# Shaping an antibody Fv against a YdhG-like protein

The target, a YdhG-like domain-containing protein from Paracoccaceae: MRDAFMTFAHAEYPGGLTTRATSKGFIAHDLRIEKGDTWYFSAVLNQEWVLFYFRKPAFRDKLLDGKALRAAFPQARVTPKQELALRVTDGAMARAVIAQIRAPQDTAR

The starting Fv: VH: QVQLVQSGAEVKKPGASVKVSCKAFGYTEDLLAAHWVRQAPGQGLEWVGWIHPYFGDTNYAQKFQGRVTMTRDTSISTAYMELSRLRSDDTAVYYCARAIEDQYSSAIWGQGTMVTVSS VL: DIQMTQSPSSVSASVGDRVTIACRASESIKDLLNWYQQRPGKAPQLLIYAADVLESGVPSRFSGSGSGTDFTLTINSLQPEDFATYYCQQVDSAPLTFGGGTKLEIK

Binder residues are marked HC (heavy chain) or LC (light chain), and unmarked residues belong to the target. Numbering is sequential along each chain.

The site centres on a target loop whose F26 sits between the two antibody chains. The HC also covers H29, N46, W49 and L51, while the LC meets W39 and the basic residues R32, R55 and K81. All structures and effects here come from computation, not from experiment.

## The F26 pocket and CDR-H3

The first variant combines HC F55S/A107R with LC V91Y/L96F. HC F55 rests against H29 and L45, and the other three positions line the pocket for F26. Binding is computed to be much weaker than at the start. No reliable pose emerges, but three larger side chains plausibly crowd the pocket.

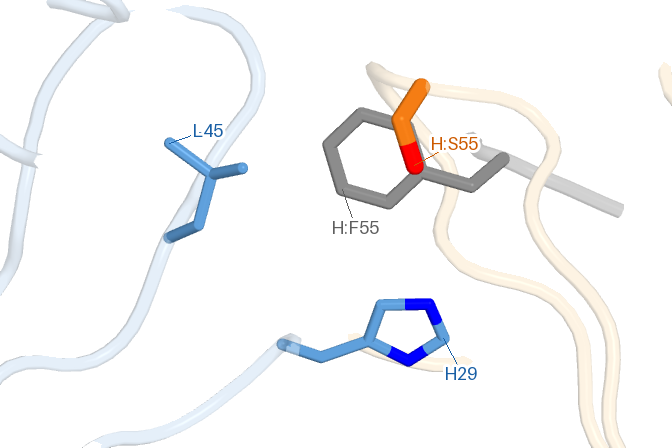
HC F55S beside target H29 and L45, with the old side chain gray, the new one orange and target residues blue. Throughout, dashed lines are the polar contacts of just the one model drawn; a bond that most other predictions lack is treated as absent in the text.

HC E101D/Y104R alters CDR-H3. HC E101 hydrogen-bonds to N46 and W49 and pairs with R87, while HC Y104 lies against I27, W39 and Y53 and hydrogen-bonds to target D30 and S42. The predicted change is a large decrease in binding. The model cannot place this variant with confidence, so contacts offer no explanation.

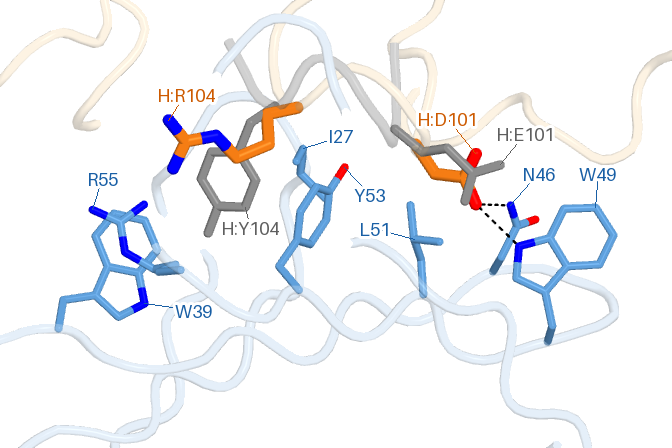
HC E101D/Y104R among target W39, N46, W49 and Y53.

HC Y104R is next paired with LC K30H, which replaces a lysine touching W39 close to the positive R20 and R32. This yields a tighter predicted binder, which becomes the current lead. HC R104 forms a salt bridge with target D30 and stays against W39 and Y53, although it approaches R32 and R55. LC H30 still touches W39. Removing the lysine's charge may ease repulsion and help accommodate the arginine.

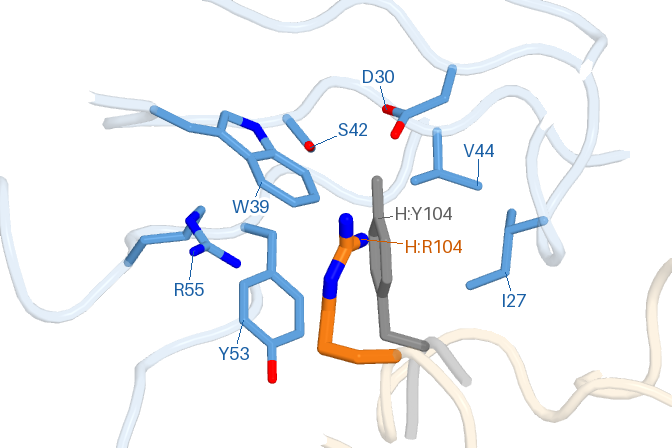
HC Y104R with target D30, W39, Y53 and R55.

HC A99V/D102G/A107M comes with LC D92G. Both alanines touch F26, while HC D102 pairs with R77 and LC D92 with R32. Modelled binding worsens sharply. HC V99 adds contact with I27 and the HC G102 backbone bonds to Y53, but HC M107 only grazes F26. Both salt bridges disappear, which may outweigh the gains.

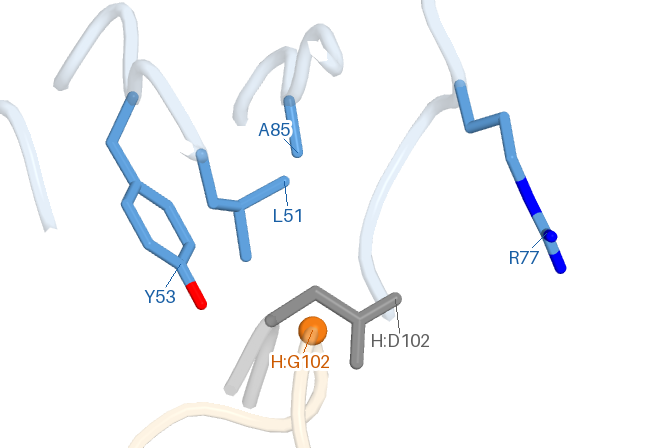
HC D102G near target L51, Y53 and R77.

HC W50A/S106L replaces a tryptophan lying against S23 and A28 and a serine at the edge of F26. The computation gives much weaker binding. HC A50 touches F26, HC L106 finds no stable partner, and the Fv shifts, losing the bond from HC H35 to the F26 backbone. The broad indole probably helps to seat this target loop.

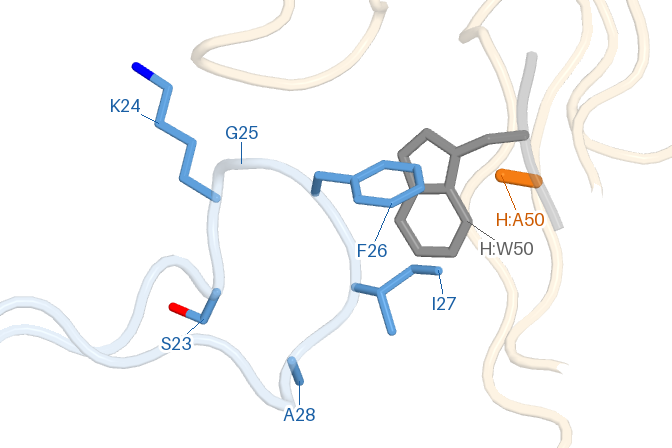
HC W50A along target S23 to A28.

## The light chain face and CDR-H2

LC Y49W/A50L/D92L/L96V spans the light chain face. LC Y49 skims P80, LC A50 holds K81 through packing and a backbone hydrogen bond, LC D92 pairs with R32, and LC L96 touches F26. A large decrease in binding is predicted. There is no dependable pose, so crowding near K81, a lost charge pair and a looser pocket remain conjectures.

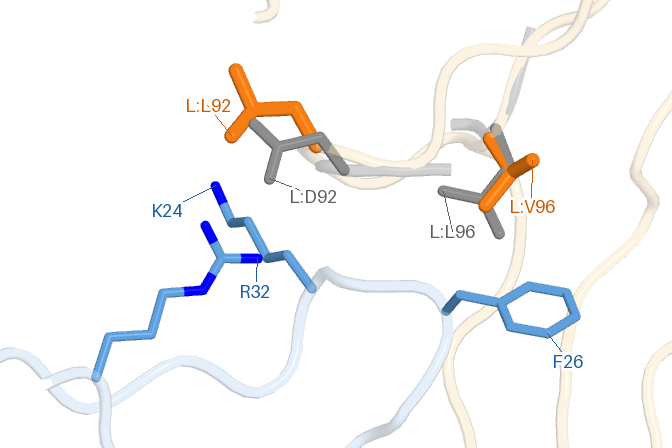
LC D92L/L96V, overlaid on the current lead's pose, with target K24, F26 and R32.

In HC H52N/A107M with LC H30D/S93R, the old residues touch H29, F26, W39 and, faintly, K24, respectively. The result is a far looser binder in the model. HC N52 moves to A28 and HC M107 stays on F26. LC D30 pairs with R55, but LC D31 loses that same partner, so the added acid may merely relocate a bridge while packing is given up.

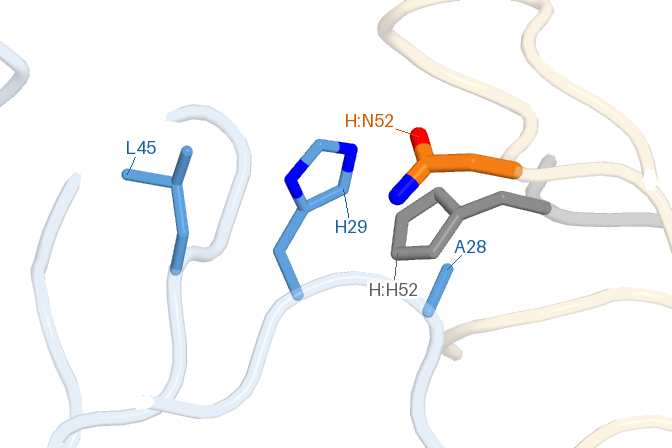
HC H52N beside target A28, H29 and L45.

LC D31S/V91A replaces an aspartate bridging R55 and K81 and a valine that meets F26 through both packing and a backbone bond. Predicted binding worsens greatly. The pose is uncertain, but serine cannot form those salt bridges and alanine offers F26 less surface, so either could contribute.

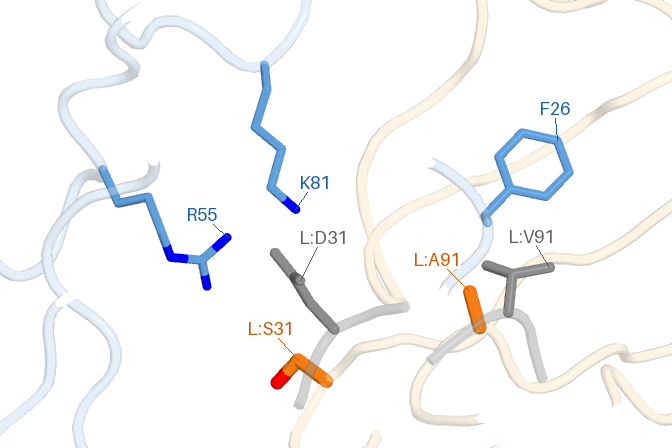
LC D31S/V91A, overlaid on the current lead's pose, with target F26, R55 and K81.

HC A33N/D57S/D102F joins LC D92N. HC A33 scarcely reaches F26, HC D57 hydrogen-bonds to H29, and the other two aspartates pair with R77 and R32. Computed binding is much weaker. HC N33 bonds to the F26 backbone, HC S57 keeps the H29 bond, HC F102 leans on Y53, and LC N92 hydrogen-bonds to R32. These contacts apparently cannot offset the lost salt bridges and the bonds to N46 lost by HC E29 and HC E101.

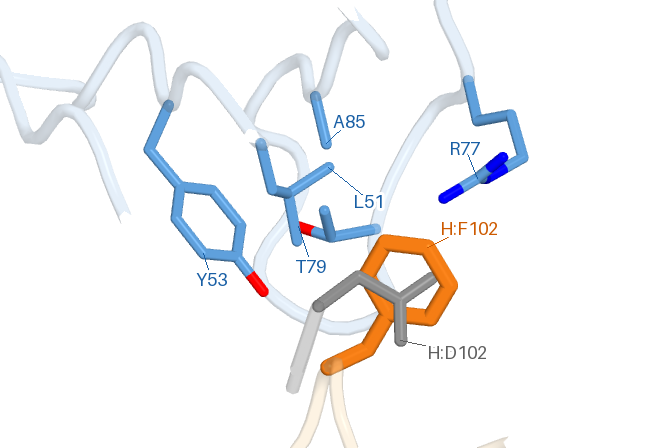
HC D102F among target L51, Y53 and R77.

## CDR-H1 and the surrounding loops

HC E29L/R104Q changes a glutamate whose backbone bonds to N46 and the arginine paired with target D30. The prediction is a decrease in binding. HC L29 preserves the backbone bond, while HC Q104 trades the salt bridge and W39 contact for hydrogen bonds to R55 and E83. That trade is the likelier cause, though it is not tested alone.

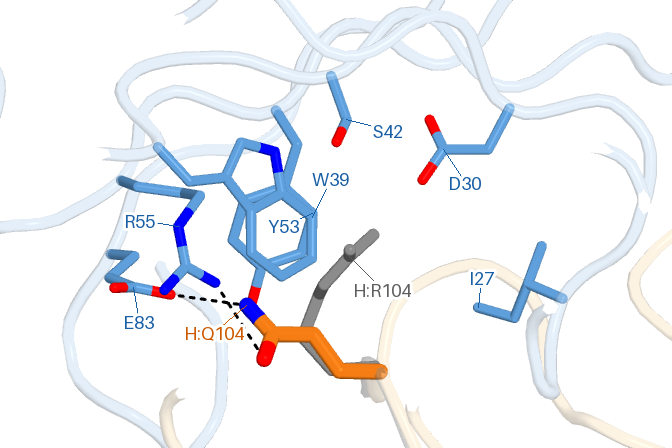
HC R104Q with target D30, W39, Y53, R55 and E83.

HC D30N accompanies LC A94S. HC D30 only brushes R87, whereas LC A94 rests on K24 and bonds to it backbone to backbone. The pair yields a tighter predicted binder and is carried forward in the current lead. LC S94 keeps those contacts and adds a hydrogen bond to the K24 backbone, while HC N30 remains peripheral. The hydroxyl may account for the gain by securing a loop already in place.

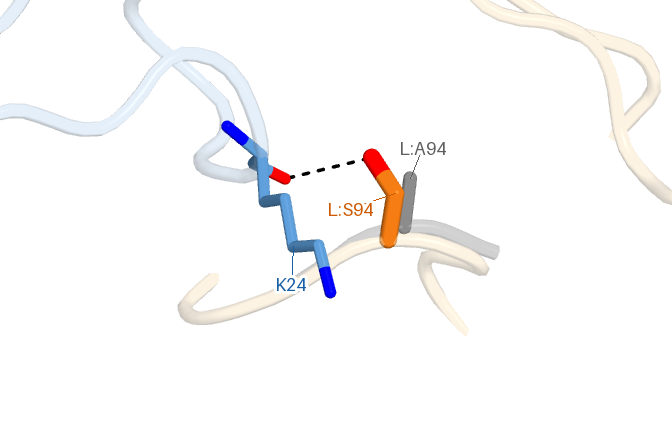
LC A94S against target K24.

## The heavy chain loops and the target's strands

HC E101V with LC L32N replaces the glutamate engaging N46, W49, L51 and R87, and a leucine on W39. Modelled binding worsens. LC N32 still touches W39, but HC V101 hardly reaches N46 and L51. HC D102 takes over the R87 bridge, which suggests that the missing hydrogen bonds are part of the cost.

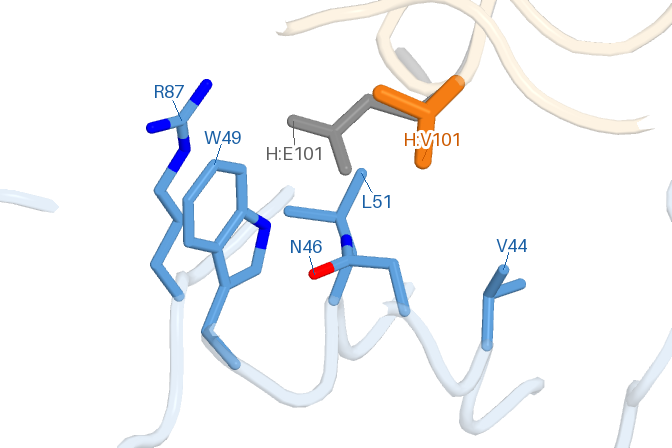
HC E101V near target N46, W49, L51 and R87.

HC D102L with LC H30S removes the acid paired with R77 and the ring lying on W39. Much weaker binding is computed. No trustworthy pose is found, leaving the loss of either contact as a possible cause.

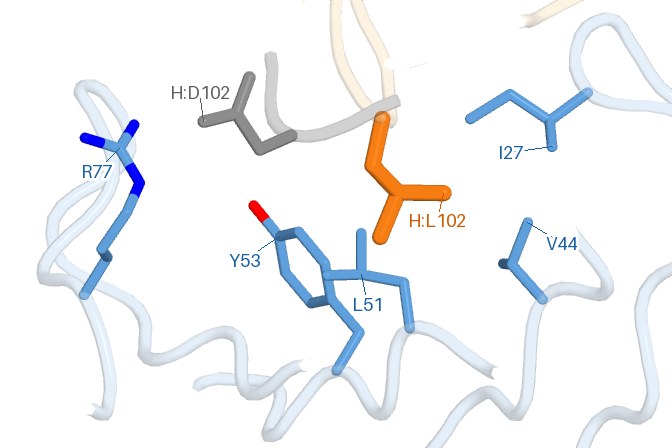
HC D102L, overlaid on the current lead's pose, with target L51, Y53 and R77.

HC D102G/S105N replaces the same acid and a serine that skims F26. The expected change in binding is a decrease. HC G102 bonds to Y53 through its backbone, and HC N105 makes only faint contact with F26 and I27. Neither seems to make up for the R77 bridge, and glycine may also loosen the loop.

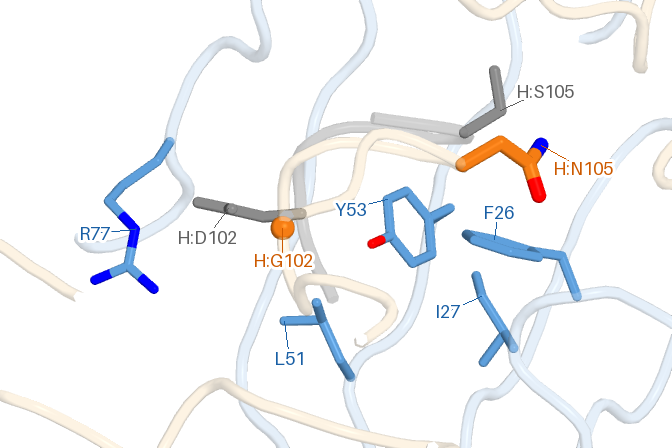
HC D102G/S105N with target F26, I27, Y53 and R77.

HC H52D/Y54N/S105G comes with LC D92N. The HC residues touch H29, Q47 and, marginally, F26, and LC D92 pairs with R32. This yields a binder predicted to be about equal to the current lead, which is retained. HC D52 moves to A28, HC G105 stays marginal, and HC N54 keeps Q47 while bonding to N46. LC N92 holds R32 by a hydrogen bond, so new polar contacts may balance the losses.

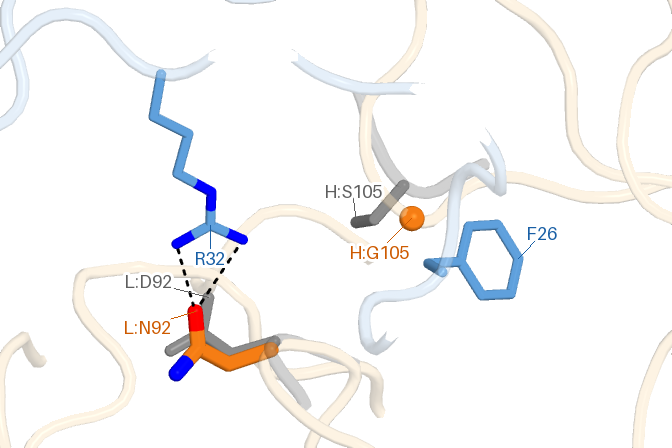
LC D92N and HC S105G with target R32 and F26.

HC A33N/H35M/E101D is combined with LC Y49F. HC A33 lies just beside F26 and A28, and HC H35 touches F26 and bonds to its backbone. HC E101 engages N46, W49, L51 and R87, while LC Y49 skims P80. Predicted binding improves, and this variant becomes the current lead. HC N33 now supplies the bond to the F26 backbone, with HC M35 providing nonpolar packing. HC D101 keeps the N46 and W49 bonds but releases R87, which HC Y27 picks up, and LC F49 settles onto P80. The replacements may work by covering for one another, so none earns sole credit.

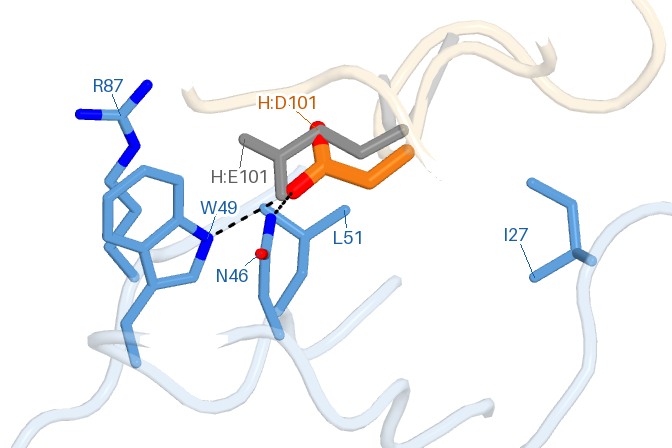
HC E101D among target N46, W49, L51 and R87.

## The whole interface

The best design carries HC D30N/A33N/H35M/E101D/Y104R and LC K30H/Y49F/A94S, and is predicted to bind far more tightly than the starting Fv, with a confidently modelled interface.

Its sequence: VH: QVQLVQSGAEVKKPGASVKVSCKAFGYTENLLNAMWVRQAPGQGLEWVGWIHPYFGDTNYAQKFQGRVTMTRDTSISTAYMELSRLRSDDTAVYYCARAIDDQRSSAIWGQGTMVTVSS VL: DIQMTQSPSSVSASVGDRVTIACRASESIHDLLNWYQQRPGKAPQLLIFAADVLESGVPSRFSGSGSGTDFTLTINSLQPEDFATYYCQQVDSSPLTFGGGTKLEIK

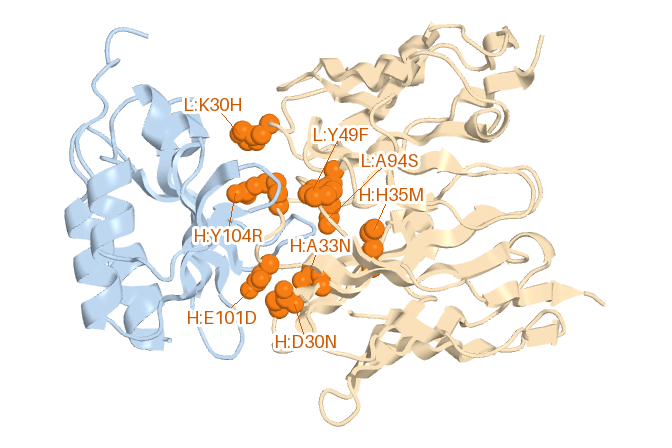
The final complex, with the target pale blue, the binder pale orange and side chains that differ from the start as orange spheres.

The predictions favor a snug, largely nonpolar pocket for F26, built from HC M35, HC A99, HC A107, LC V91 and LC L96, with the bulky HC W50 alongside. They also favor small polar side chains that bond to this target loop's backbone, as HC N33 and LC S94 do.

Around the pocket, they favor an acid at HC 101 to reach N46 and W49, and aspartate at LC 31 facing R55 and K81. Aspartate is also preferred at HC 102, although it finally rests on L51 without its R77 bridge. At LC 92, either aspartate or asparagine can engage R32. Arginine at HC 104 fares well when LC 30 is histidine.

Because replacements always come in groups, the warnings are tentative. The predictions argue against enlarging the pocket's alanines, trimming HC W50, and putting hydrophobic residues or glycine in place of the CDR-H3 acids.